# Mutational analysis of a minibinder against an Actinomycetes copper ion binding protein

The surface covered by the binder consisted of short strands of the target, a copper ion binding protein from Actinomycetes, and the loops beside them. Small alanine and threonine side chains lay among aspartates, histidines and a tyrosine, and several backbone groups were available for hydrogen bonding. All structures and binding outcomes described here were predicted by computation, and none was measured.

Target sequence: MRGVRNRLPGRIVEPPSAASSTAPPSGTSQSLTITIKDFGYQGPVSVSPGAKITVKNEDTQAHTVTSDDGKAFDAAVDGAGGTVQFTAPTTPGSYPYHCAYHSNMHGTLVVK

Starting minibinder, 76 residues: GSIPEEVVRGAKLALAKQGFEGVTILEAEEISETLNFTFYSVIFEDKDGQKWDFSFIMDKNDPDKVFPASDPEPIS

Predicted structure:
């Protein structure tokens, strides 16, 4: 039995002739925004040491971006479009974080 | 024991952001804290006598900076 999983060669399935955008990601204009929506974090996979990160909250409730170690960063952001900035750690590494009030909200900030 | 004035003031500030005015704070409890913040659960009564459950965050370094952490929910 050939294992035709529901995995099409579609990893390479070219969507309709999308324009070949080969521009590298903008190094200094990397998105440094963590967006909170529906009790979830969406944000950059990695940032430079000491980068200023903006948190934008689209939920009506306030949330925090609190490192799991409790020390690397701890920022609160108002609901309904509130924003706050914090500074990424200067030591490279992986920094899991959470909302200190809504315990099922998790993210990870990679500093490299 | 009475609720600290700072917590009553903070709760009222947070509730004003939620559109609640003229409230009475009946109970308050610190439920957790982080490096920079203290988290409170309150029971309050609105101007019509309805009781509500509500939680908010207070900045330890500026108690007037408060953040509604839940939507108020009626208790009865």
């Amino acid at each position: 039995m050939r294992g035709v999983r529901n995995r099409l060669p579609g990893r390479i399935v070219e969507p309709p002739s999308a324009a070949s955008s080969t521009a590298p990601p903008s190094g200094t204009s990397q998105s440094l925004t963590i967006t909170i929506k529906d009790f979830g974090y969406q944000g950059p996979v990695s940032v430079s040491p000491g980068a200023k990160i903006t948190v934008k909250n689209e939920d009506t409730q306030a949330h925090t971006v609190t490192s799991d170690d409790g020390k690397a960063f701890d920022a609160a952001v108002d609901g309904a479009g509130g924003t706050v900035q914090f500074t990424a750690p200067t030591t490279p590494g992986s920094y899991p974080y959470h909302c200190a009030y809504h315990s099922n909200m998790h993210g990870t900030l990679v500093v490299k | 024991g009475s609720i600290p004035e700072e917590v009553v003031r903070g709760a009222k500030l947070a509730l004003a952001k939620q559109g609640f005015e003229g409230v009475t704070i009946l109970e308050a409890e610190e439920i957790s804290e982080t490096l920079n913040f203290t988290f409170y659960s309150v029971i309050f009564e609105d101007k019509d006598g309805q009781k509500w459950d509500f939680s908010f965050i207070m900045d330890k370094n500026d108690p007037d900076k408060v953040f509604p952490a839940s939507d108020p929910e009626p208790i009865s």

In the starting model, the binder loop from Thr34 to Asn36 hydrogen-bonded to target Asp74, with binder Phe37 lying alongside. Binder Ile31, Phe39, Ser55 and Ala69 gathered around target Tyr101. On the binder's fourth strand, Phe67 and Pro68 met target Ala62, while Lys17 of the binder's helix formed a salt bridge with target Asp78. This design was the first baseline, meaning the best design so far, from which each mutant was made and against which it was ranked. All mutations were in the binder.

1. The F37H mutant ranked far worse than the baseline. Phe37, on the second strand, had rested against target Asp74, Ala75 and Ala76, whereas the histidine mutant could not be placed reliably on the target. In this setting, the smaller, more polar ring may have covered the alanines less well.

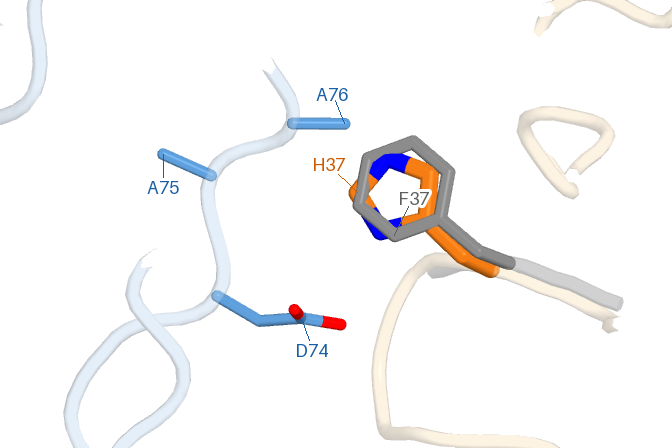
F37H beside target Asp74, Ala75 and Ala76, with the old side chain in gray, the new one in orange and target residues in blue. Only one of the repeated predictions is pictured each time, with dashes for its possible hydrogen bonds; the text goes by what most predictions agree on, which may be fewer bonds.

2. With A69R, the modelled interface deteriorated sharply. Ala69 had sat in a loop against target Tyr101, its backbone hydrogen-bonded to target His102. No dependable binding arrangement emerged with arginine, suggesting that a long, charged side chain was hard to fit where a methyl group had been.

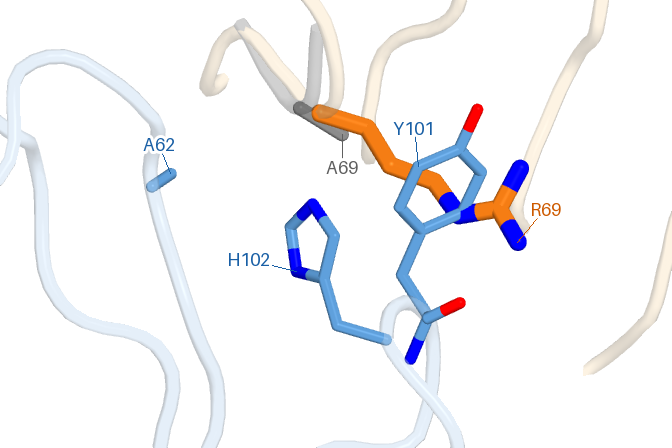
A69R laid onto the baseline pose, near target Ala62, Tyr101 and His102.

3. Together, N36L, F39Y and D71E ranked far worse. Loop residue Asn36 had hydrogen-bonded to target Asp74, Phe39 on the second strand had contacted target Thr64, Ala100 and Tyr101, and loop residue Asp71 had only grazed target Thr60 and Gln61. Leucine cannot form side-chain hydrogen bonds, but the mutant's position was uncertain and the loss could not be assigned to any one mutation.

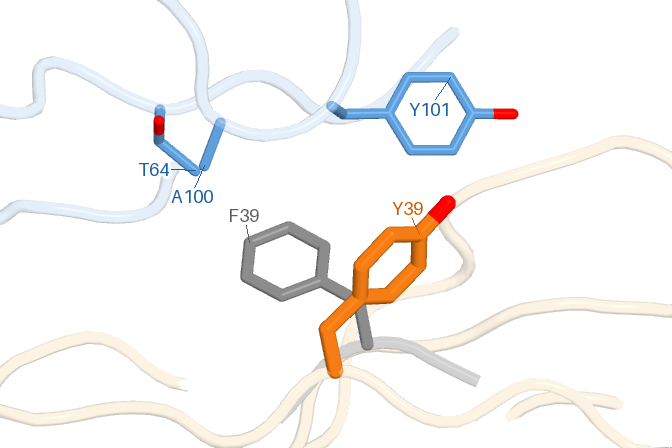
F39Y with target Thr64, Ala100 and Tyr101.

4. F39Y alone ranked far worse. Adding a hydroxyl to the ring that had lain against target Thr64, Ala100 and Tyr101 left no credible model of the complex. The site probably lacked either room or a hydrogen-bonding partner for that group, and this mutation could have accounted for the preceding result.

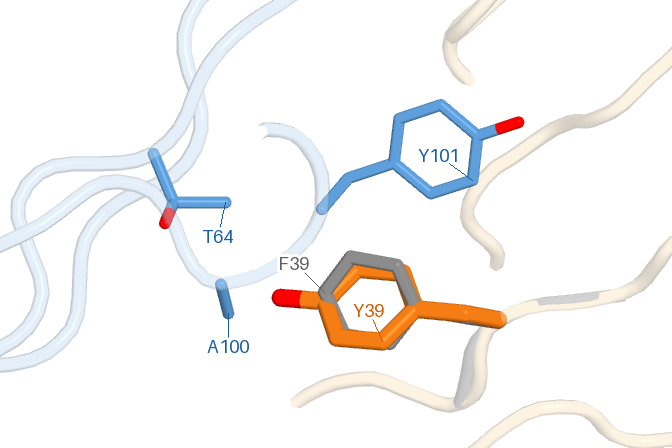
F39Y superimposed on the baseline pose, with target Thr64, Ala100 and Tyr101.

5. Combining F39L, S55G and A69L made the modelled interface deteriorate greatly. Both leucines touched only Tyr101 on the target, while glycine on the third strand gave up the serine's hydrogen bond to that tyrosine and merely brushed target Pro9. The binder shifted, bringing its Leu35, Ile57 and Phe67 against target Lys71, Tyr101 and Val77, respectively, but losing its backbone hydrogen bonds to target Ala62 and His102. The new packing apparently did not compensate.

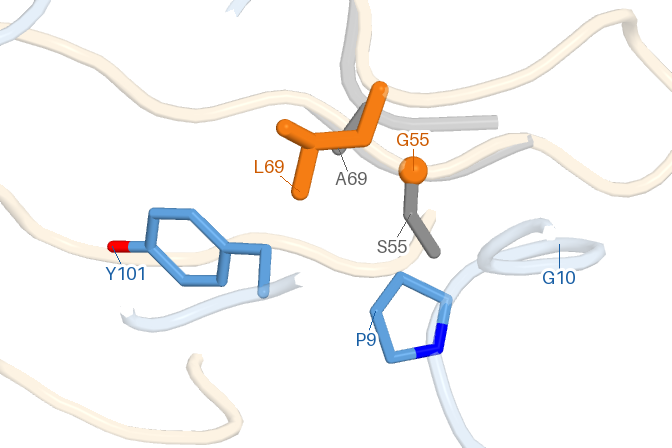
A69L and S55G near target Pro9, Gly10 and Tyr101, with the old binder laid onto the new pose.

6. The L35R mutant ranked worse. Arginine kept this loop position's backbone hydrogen bond to target Asp74 and added a bond to the backbone of target Lys71, so the contacts did not explain the decline. Placing a positive charge near that lysine may have carried a cost.

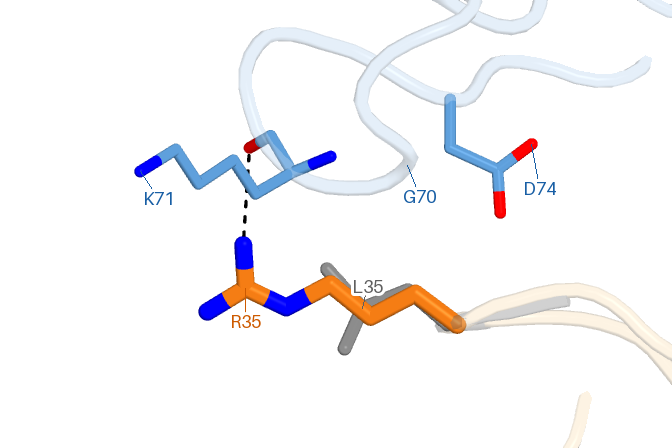
L35R with target Gly70, Lys71 and Asp74.

7. A mutant carrying N36D, F37M and S55W ranked far worse. No reliable complex was obtained. Aspartate may have been repelled by target Asp74, methionine removed the ring lying over target Ala75 and Ala76, and tryptophan may have crowded target Tyr101, to which the serine had hydrogen-bonded. These possibilities could not be separated.

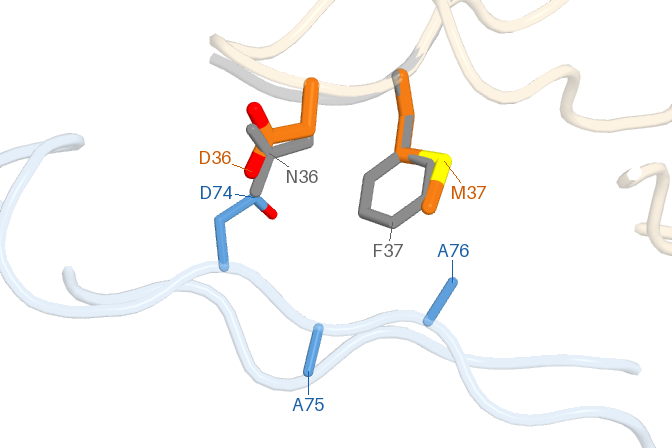
F37M and N36D laid onto the baseline pose, beside target Asp74, Ala75 and Ala76.

8. The modelled interface deteriorated severely with F37H, F39A and P68A. Both phenylalanines of the second strand were replaced, along with the proline whose backbone had bonded to target Ala62, and the binder found no well-defined position. F37H had already been damaging alone, so the result said little about the other mutations.

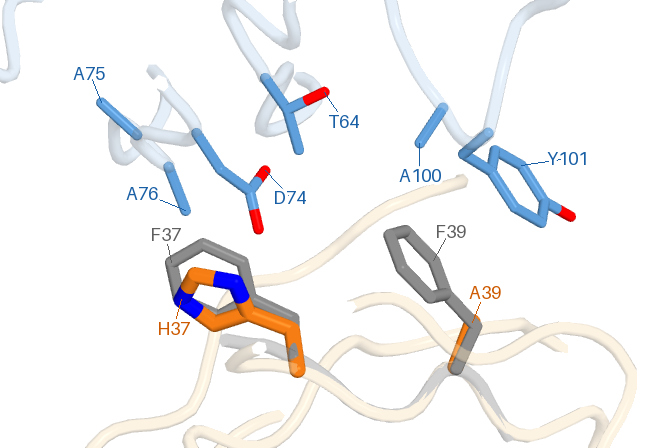
F37H and F39A overlaid on the baseline pose, with target Thr64, Asp74, Ala75, Ala76, Ala100 and Tyr101.

9. P68A by itself ranked better. Alanine preserved the fourth strand's main-chain hydrogen bond with target Ala62, and the neighbouring binder residue Phe67 gained contact with target Val77. Proline restricts the backbone and often fits poorly in strands, so its removal may have let this strand settle against the target. The mutant became the baseline.

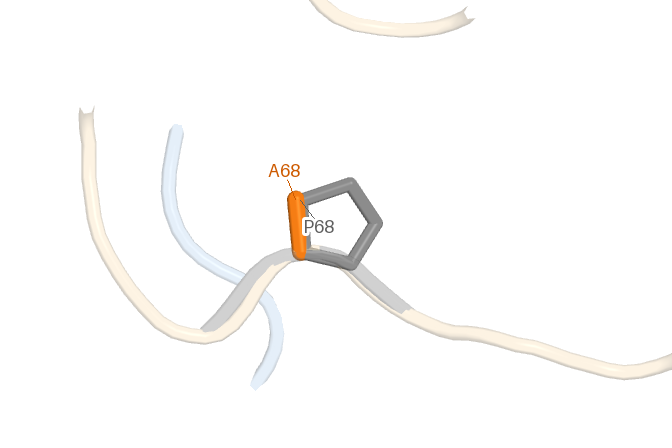
P68A with the old binder laid onto the new pose and no target residue near enough to be drawn.

10. Added to the new baseline, D53Y, A69R and E73Y ranked far worse. Neither Asp53 on the third strand nor Glu73 in a loop had made lasting contact with the target, whereas Ala69 had engaged target Tyr101 and His102. The mutant could not be positioned with confidence. A69R was the likeliest cause, given its earlier effect alone, although the tyrosines could have contributed.

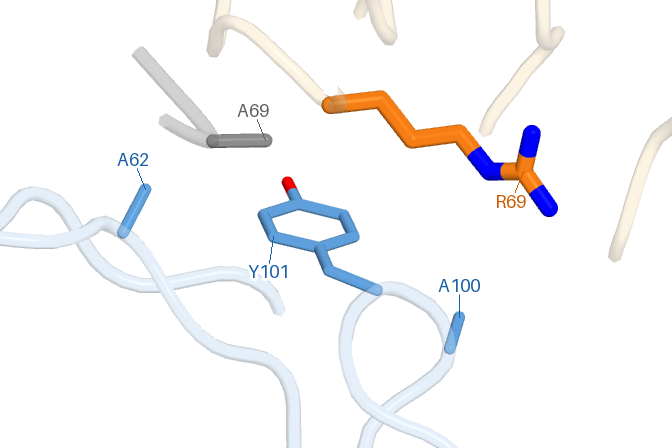
A69R with target Ala62, Ala100 and Tyr101.

11. With L35S, A68E and E73A, the modelled interface deteriorated markedly. In the baseline, Leu35 had leaned on target Asp74 and bonded to it through the backbone, Ala68 had paired with target Ala62, and Glu73 had lacked a steady partner. No trustworthy arrangement remained. Lost leucine packing or the new charge on the fourth strand might have been responsible, but neither was tested alone.

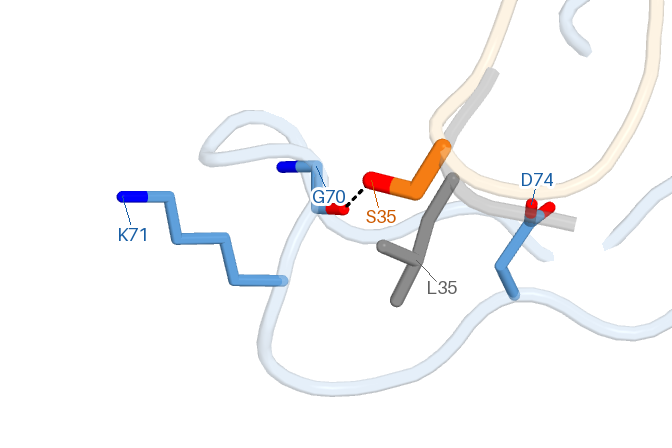
L35S with target Gly70, Lys71 and Asp74.

12. The combination of Q18V, F37H and F39A ranked far worse. Helix position 18 made no persistent target contact before or after. In a shifted pose, His37 retained the phenylalanine's contacts and added a hydrogen bond to target Asp74, but Ala39 no longer held contact with target Thr64, Ala100 or Tyr101. That lost packing was a plausible, though unisolated, cause.

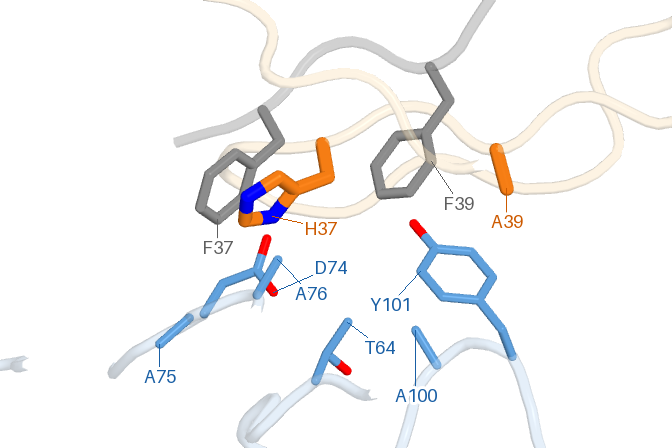
F37H and F39A with target Thr64, Asp74, Ala75, Ala76, Ala100 and Tyr101.

13. F39V improved the modelled interface. Valine stayed against target Tyr101 while giving up target Thr64 and Ala100. The binder moved, so that its Ser32 hydrogen-bonded to the backbone of target Ala100 and its Thr34 met target Thr66. A compact, branched side chain well suited to strands may have allowed this approach while still reaching the tyrosine. F39V was carried forward with P68A.

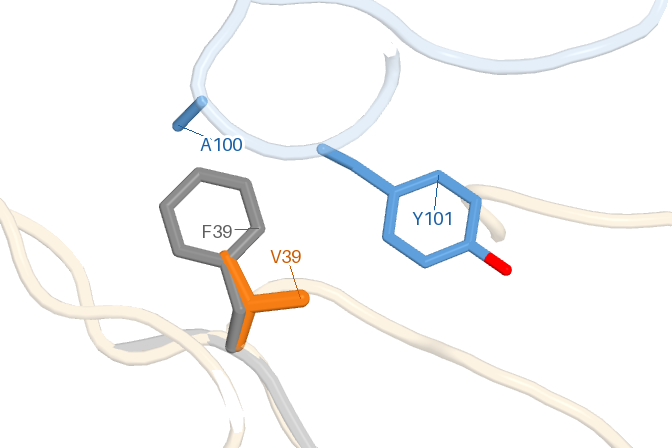
F39V beside target Ala100 and Tyr101, with the old binder laid onto the new pose.

14. F37V ranked worse than this baseline. Where phenylalanine had covered target Asp74, Ala75 and Ala76, valine only skimmed target Thr64, Asp74 and Ala76. A shift brought binder Leu35 against target Asp74 and binder Ile57 against target Ala62, but valine seemed too short to replace the ring.

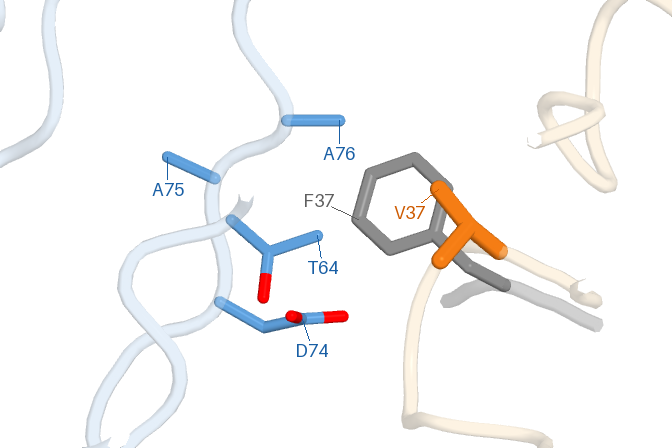
F37V with target Thr64, Asp74, Ala75 and Ala76.

15. S76K left the ranking essentially unchanged. Neither serine nor lysine at the binder's C-terminus engaged the target consistently, which probably explained why the added charge mattered so little. The baseline was retained.

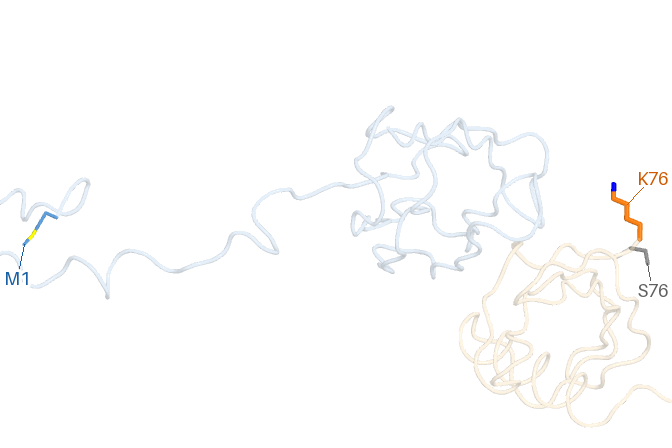
S76K with target Met1.

16. When Q18V, S32K and F37H were introduced together, the modelled interface improved. Val18 made no stable target contact. On the first strand, Lys32 exchanged the serine's bond to the backbone of target Ala100 for a hydrogen bond to target His98, while resting against that alanine. His37 covered the same residues as phenylalanine and hydrogen-bonded to target Asp74. As the pose shifted, binder Leu35 met target Lys71 and Asp74, and binder Asp71 hydrogen-bonded to target Gln61. Every earlier mutant containing F37H had ranked far worse, so its effect probably depended on its surroundings, perhaps Val39 or Lys32. No single mutation could be credited, and all three were kept.

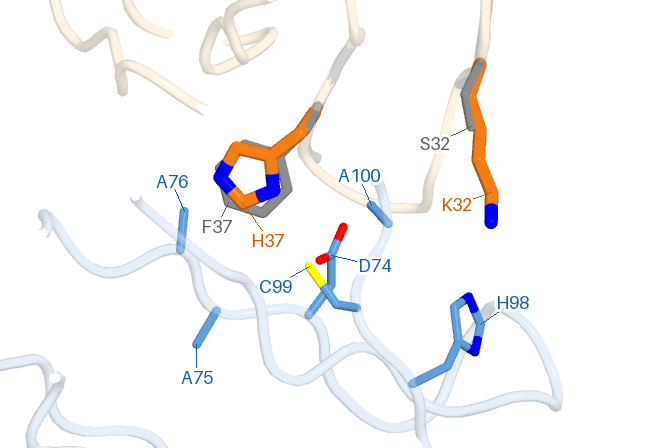
F37H and S32K with target Asp74, Ala75, Ala76, His98, Cys99 and Ala100, the old binder laid onto the new pose.

This last mutant was the best design overall. Carrying Q18V, S32K, F37H, F39V and P68A, it ranked far better than the starting design, and its interface was predicted with confidence.

Final sequence: GSIPEEVVRGAKLALAKVGFEGVTILEAEEIKETLNHTVYSVIFEDKDGQKWDFSFIMDKNDPDKVFAASDPEPIS

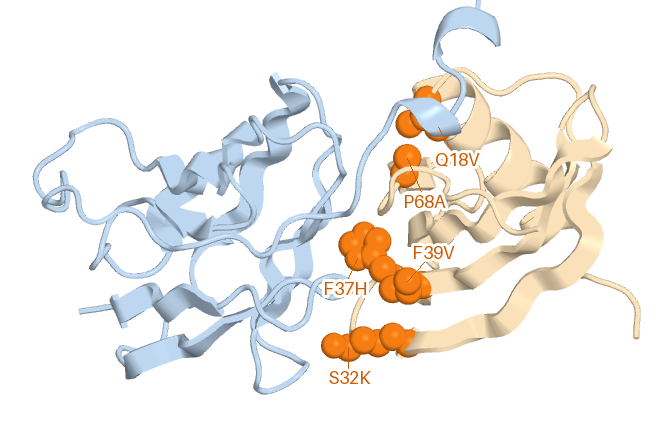
The final complex, with the target in pale blue, the binder in pale orange and side chains that differ from the start as orange spheres.

Taken together, the predictions favored a binder anchored at target Asp74, Tyr101 and Ala62. Around Asp74, they favored hydrogen bonds from binder residues 34 to 36, leucine over arginine at 35, and a ring at 37. Phenylalanine there outranked valine, while histidine appeared in an improved mutant only alongside Val18, Lys32, Val39 and Ala68. Around Tyr101, the preferred arrangement combined binder Ile31 with a compact hydrophobic valine at 39, a hydrogen-bonding serine at 55 and a small alanine at 69, with Lys32 reaching target His98. At Ala62, alanine was preferred to proline for the backbone pairing at binder position 68. Binder Phe67 and the salt bridge from Lys17 to target Asp78 were retained but never tested by mutation. The clearest substitutions to avoid were tyrosine at 39 and arginine at 69, while alanine at 39 and glycine or tryptophan at 55 ranked poorly in combinations that left their individual effects unresolved.